The starting design is a 66-residue minibinder that lays its first and third helices against an arginine-rich face of the target, a sigma 54 modulation/S30EA-like ribosomal protein. No binding has been measured here: every structure and every outcome is computed.

Target sequence: MPTIEVEVRGEMPPDSAEYARTMVLAVARHARESVLSARVRLTQGRDPKAERSVVARATMDVNGRPARARVAAETTHEAIDLLRNRLDYRLARLEHWRLWPGSMSADPYEQRPGQPKP

Starting design: LMDEIYENIEEIKRIANDKEEAARLVNGVMDLLASGKITADDAEDMLMDVEEYMEKKRDAEEAAAQ

Backbone model:
Amino acid sequence: MPTIEVEVRGEMPPDSAEYARTMVLAVARHARESVLSARVRLTQGRDPKAERSVVARATMDVNGRPARARVAAETTHEAIDLLRNRLDYRLARLEHWRLWPGSMSADPYEQRPGQPKP
Amino acid sequence: LMDEIYENIEEIKRIANDKEEAARLVNGVMDLLASGKITADDAEDMLMDVEEYMEKKRDAEEAAAQ
């Protein structure tokens, strides 16, 4: 059973954290490798112009390898449903590129994109 | 997937204190995508990192200003 952390930022329905937890358990049940932990963040956006103001993102530790996804939606439940679909897809892709595990993710936020590490 | 990428780009622009830095990082990822050097899935992952970086930098700058 994975360790599951759900962080809620902003006002959301009272069942939001439990719905997200249930989503993680469903993803983990269908994964071909062990899901060791998951962190989910649900954020209610403050921008009145944003059409899809609820952002859901997750990072899962799948047998030592990260699987991540981010979605935006109008409601919390819709965001969590979309996030499940994205995570299912990312888990399937994770098994496809074992041979190339890290070069893209090492640099995107600490260096300008397009400047590879030496 | 592209709708989510565009939404993430807009959120990065909203949350960043340094809008020029955010644009440079986003444009770098999108240039890699447009040139075929990364996939849209890769771009999603990199933009999630850009978003987290800009958010943490903003929060640190605002905390220091307290």

The binder's third helix makes most of the contacts. Its D41 and E44 pair with arginines on a target helix, while D45, D49, E51 and E55 pair with arginines on the target's strands, where binder M48 also packs. The first helix reaches target R52, R70 and A72. Each mutant alters the incumbent, the best binder so far, and is compared with it.

## Mutant 1

We begin with D to Y at position 45, where the aspartate forms a salt bridge and a backbone hydrogen bond with target R68. Should we consider this a downgrade?

Prediction: No, an upgrade, and the new incumbent. Y45 hydrogen-bonds to the backbone of target R68 and packs against R68 and R90. The pose shifts, and binder D41 also picks up target R90. An aromatic ring probably suits the long arginine side chains here.

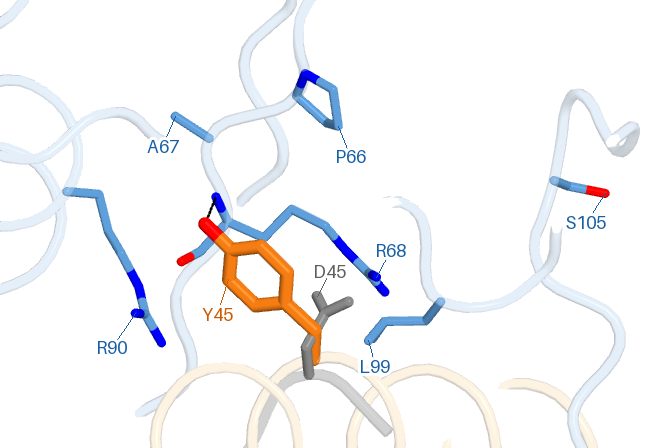
D to Y at position 45 near target R68 and R90, with the old side chain gray, the new one orange and target residues blue. Here and below, any dashes link polar atoms that lie close in one sampled model; the text counts only contacts that most of the models share.

## Mutant 2

Next come K to Y at position 13, which has no steady target contact, and E to Y at position 44, which pairs with target R86 and R90. Do they help or harm binding?

Prediction: They harm it badly, leaving no reliable pose. Losing two salt bridges is a plausible cause, though the mutations are not tested separately.

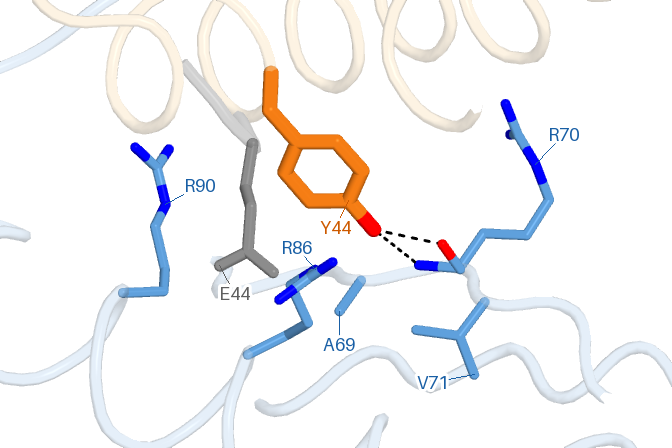
E to Y at position 44, with target R70, R86 and R90.

## Mutant 3

The binder's N8 hydrogen-bonds to target R70 and lies against it. Will N to L at position 8 let the binder engage more strongly?

Prediction: No, less strongly. Leucine still packs against target R70 but cannot supply the hydrogen bond, and binder E7 trades that arginine for target R52. In this setting, the polar contact may help hold the first helix.

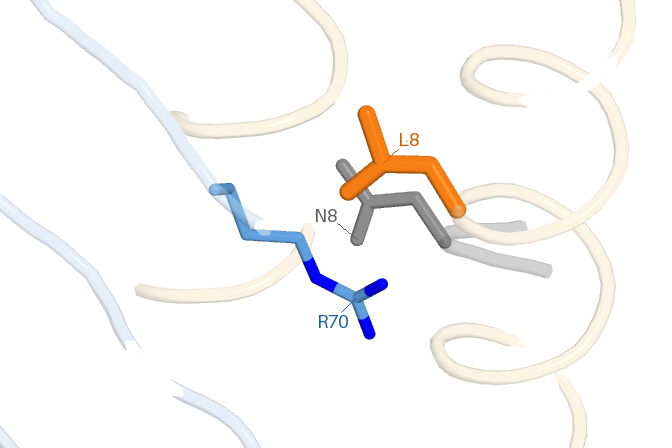
N to L at position 8, beside target R70.

## Mutant 4

Now combine N to V at position 8, beside target R70, with D to E at position 41, where aspartate pairs with target R86 and R90 and hydrogen-bonds to Y89. Does binding drop?

Prediction: Yes, it drops steeply. The pose moves, V8 keeps only packing against target R70, and E41 merely grazes R90 and R93. Keeping the charge does not preserve the salt bridges, perhaps because glutamate is too long, but either mutation could contribute to the drop.

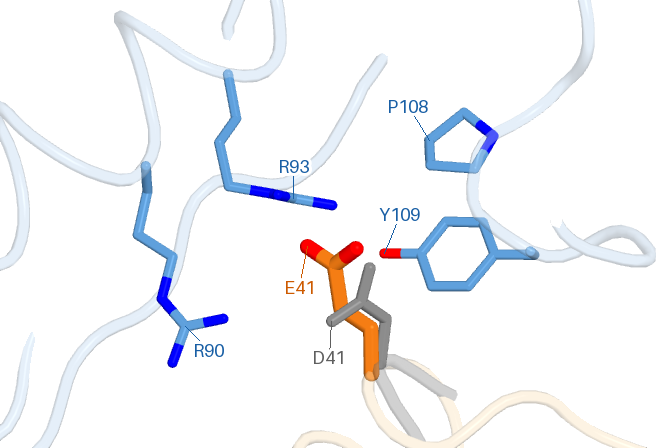
D to E at position 41 near target R90 and R93, with the old binder laid onto the new pose.

## Mutant 5

Take E to N at position 7, D to E at position 49 and E to G at position 52. Binder E7 contacts target R70 and A72, D49 pairs with target R68, and E52 brushes target R57. Gain, loss or no change?

Prediction: A large loss, with no dependable placement of the binder. Disturbed salt bridges or a helix loosened by glycine could each be responsible.

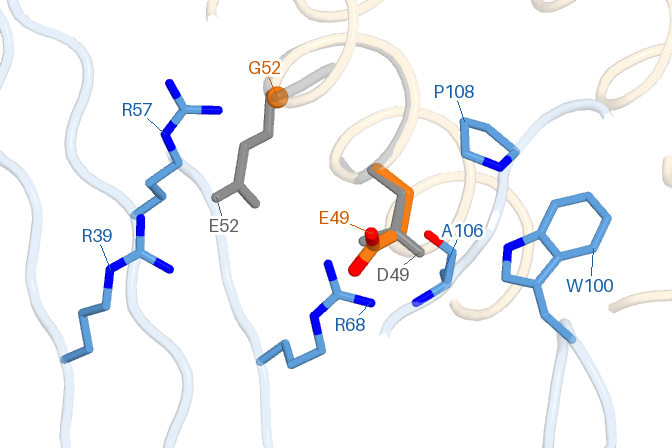
D to E at position 49 and E to G at position 52, laid onto the earlier pose near target R57 and R68.

## Mutant 6

Here we make L to N at position 1, L to D at position 25 and E to H at position 52. Binder L1 and E52 only skim target R86 and R57 respectively, and L25 has no steady target contact. Is this a downgrade?

Prediction: Yes, a severe one, and the pose becomes uncertain. The contacts do not explain it. A charge replacing leucine in the second helix might unsettle the binder's own fold.

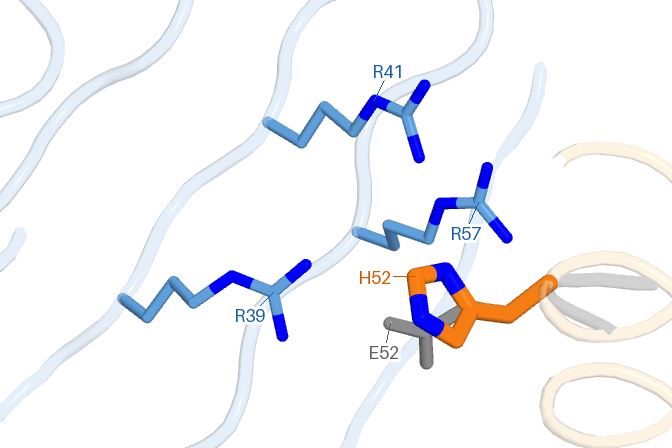
E to H at position 52, laid onto the earlier pose near target R39, R41 and R57.

## Mutant 7

Consider D to L at position 41 alone, replacing the partner of target R86, Y89 and R90. Does it help or harm?

Prediction: It harms. L41 packs against target R90, but the salt bridges and hydrogen bond vanish and the pose shifts. Together with the glutamate mutant, this suggests a need for a short acid.

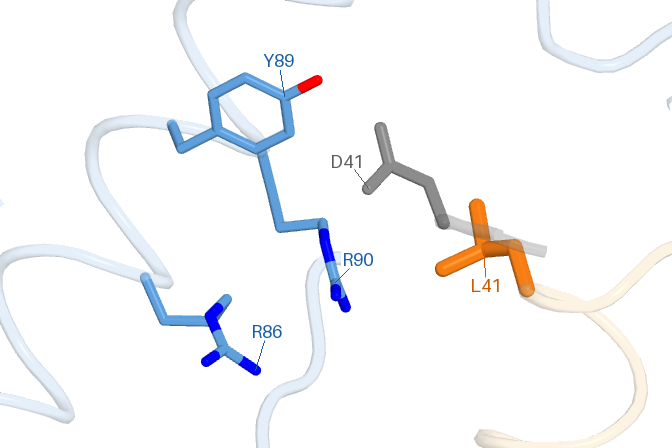
D to L at position 41, with target R86, Y89 and R90.

## Mutant 8

Try Y to D at position 45, where the ring lies against target R68 and R90, with E to D at position 52, at the fringe of target R57. Will the binder engage more strongly?

Prediction: No, less strongly. D45 forms salt bridges with target R68 and R90, and D52 with R57, but the pose shifts and binder D41 loses target R90. The new charge pairs apparently fail to repay the lost packing, in line with the first mutant.

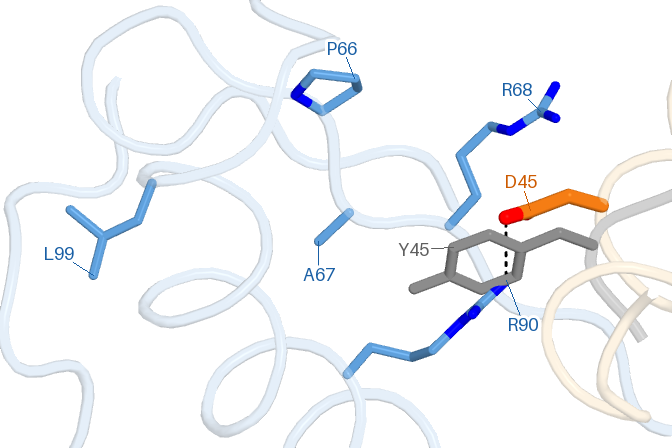
Y to D at position 45, with target R68 and R90.

## Mutant 9

Now pair E to A at position 4, whose acid meets target R52, with Y to K at position 45, whose ring contacts target R68 and R90. Does binding drop?

Prediction: Yes, sharply, and no convincing complex emerges. Lysine among arginines probably brings repulsion, though the missing acid may matter too.

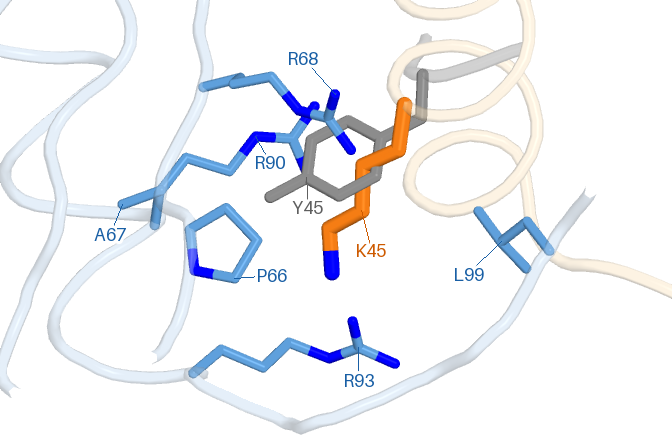
Y to K at position 45, near target R68, R90 and R93.

## Mutant 10

Next are E to Y at position 44 and Y to F at position 45. Binder E44 pairs with target R86 and R90, while Y45 contacts target R68 and R90. Gain, loss or no change?

Prediction: A heavy loss, without a trustworthy pose. Both mutants carrying Y44 fare this way, which points toward E44 being important and leaves the value of the Y45 hydroxyl unresolved.

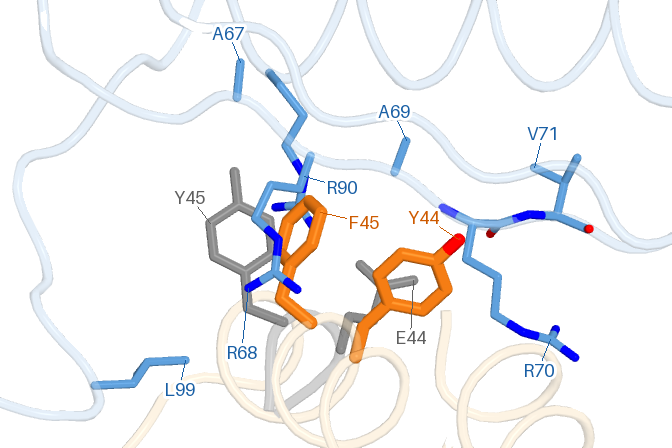
Y to F at position 45 and E to Y at position 44, laid onto the earlier pose near target R68, R70 and R90.

## Mutant 11

We turn to M to Q at position 2, which makes no steady target contact, and E to G at position 11, which grazes target V55 and R70. Should we count this a downgrade?

Prediction: No, an upgrade, and both mutations enter the incumbent. Neither new residue gains a contact. The pose shifts, binder E4 moves from target R52 to R86, and E7 releases target R70 and A72. The first helix may sit more comfortably, but we cannot credit either mutation alone.

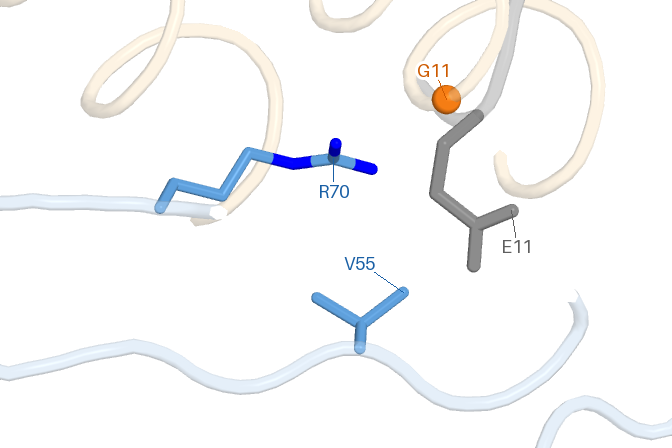
E to G at position 11, near target V55 and R70.

## Mutant 12

Take N to G at position 8, R to N at position 14 and E to M at position 55. Binder N8 now just brushes target R70, binder R14 rests on target A50, and E55 pairs with target R9 and R41. Help or harm?

Prediction: Considerable harm. In a shifted pose, G8 and M55 make only glancing contact, N14 has no steady partner, and binder D41 loses target Y89. The two salt bridges lost at position 55 are a likely contributor.

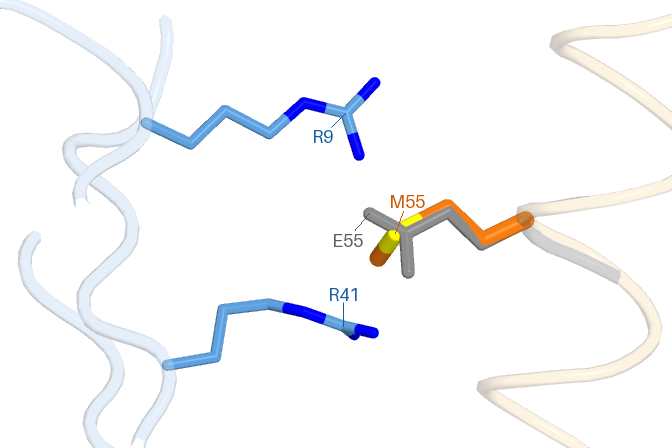
E to M at position 55 near target R9 and R41, with the old binder laid onto the new pose.

## Mutant 13

Combine D to N at position 41, M to W at position 48 and E to K at position 55. Binder D41 contacts target Y89, R90 and R93; M48 nestles against target R57, R68, A69 and R70; and E55 pairs with target R9 and R41. Will engagement be stronger?

Prediction: No, far weaker, with no credible pose. A neutralized acid, a bulky ring and a reversed charge are all possible causes.

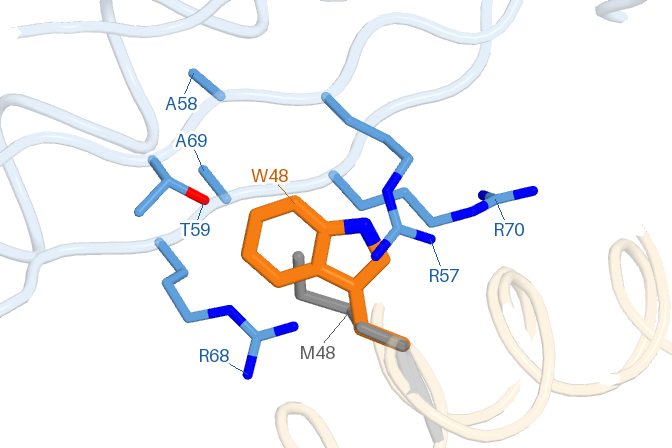
M to W at position 48, laid onto the earlier pose near target R57, R68, A69 and R70.

## Mutant 14

Now make D to P at position 3, N to L at position 8 and T to D at position 39. Of the old residues, only N8 reaches the target, faintly, at R70. Does binding drop?

Prediction: No, it climbs, and all three mutations are kept. The pose shifts and L8 packs against target R70, while P3 and D39 have no steady contacts. Leucine may be acceptable now because N8 has already lost its hydrogen bond, although the gain could come from the other mutations.

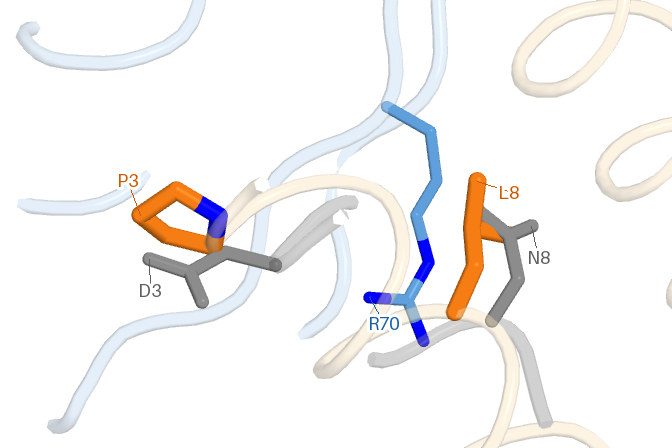
N to L at position 8 and D to P at position 3, with target R70.

## Mutant 15

The binder's R58 sits close to another positive charge, target R46. Gain, loss or no change from R to E at position 58?

Prediction: A large loss. E58 finds no steady partner, binder E55 loses target R9, and binder E62 loses target R46. Perhaps the binder's arginine helps position its neighboring acids, which another acid would repel.

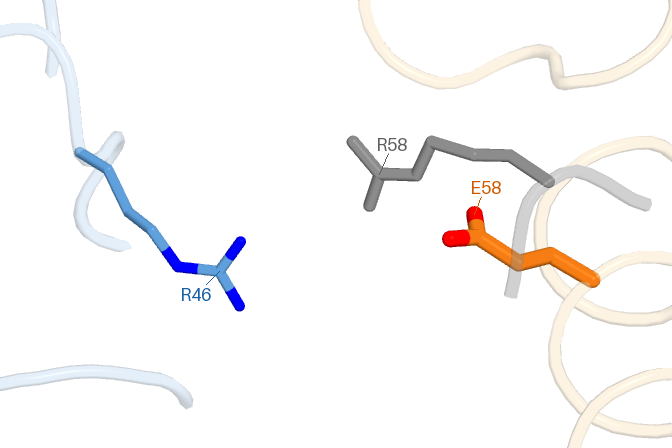
R to E at position 58, near target R46.

## Mutant 16

The binder's E51 forms salt bridges with target R57 and R70. Is E to Y at position 51 a downgrade?

Prediction: Yes, a major one, with no well-defined pose. This site probably needs a charge between its two arginines, or lacks room for a ring.

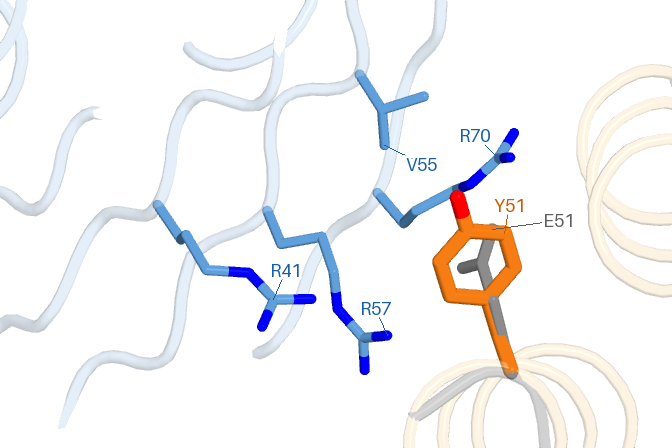
E to Y at position 51, laid onto the earlier pose near target R57 and R70.

## What the target wants

The overall best is mutant 14, which also carries the mutations of mutants 1 and 11. It has a confidently modelled interface and is predicted to bind far better than the starting design.

Final design: LQPEIYELIEGIKRIANDKEEAARLVNGVMDLLASGKIDADDAEYMLMDVEEYMEKKRDAEEAAAQ

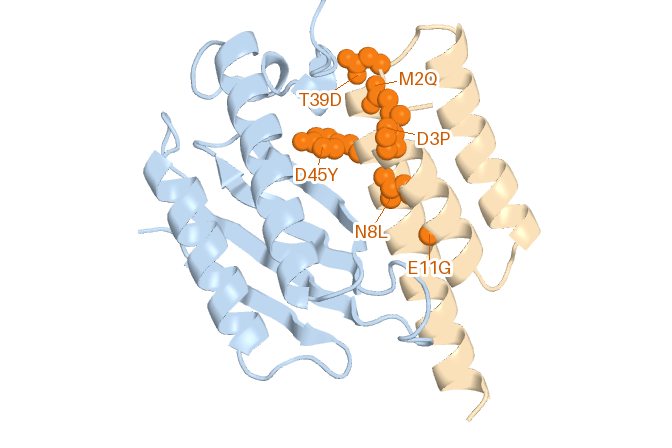
The final complex, with the target pale blue, the binder pale orange and side chains that differ from the start as orange spheres.

The predictions favor a third helix lined with acids: binder D41 facing target Y89, R90 and R93, E44 facing target R86 and R90, E51 facing target R57 and R70, and E55 facing target R9 and R41. Binder D49, D59 and E62 add further salt bridges. Single mutations support the acids at positions 41 and 51; the case for the others is less direct.

Among these charges, the models favor tyrosine at position 45, against target R68 and R90, and retain M48 on the strands. The first helix is more adaptable, with E4, E7 and L8 meeting target R86, R52 and R70 respectively.

The predictions argue against rings in place of the acids at positions 44 and 51, a longer or uncharged residue at 41, and lysine facing the target's arginines. They also favor keeping binder R58 over glutamate, so even on this positive surface, adding an acid is no guarantee of improvement.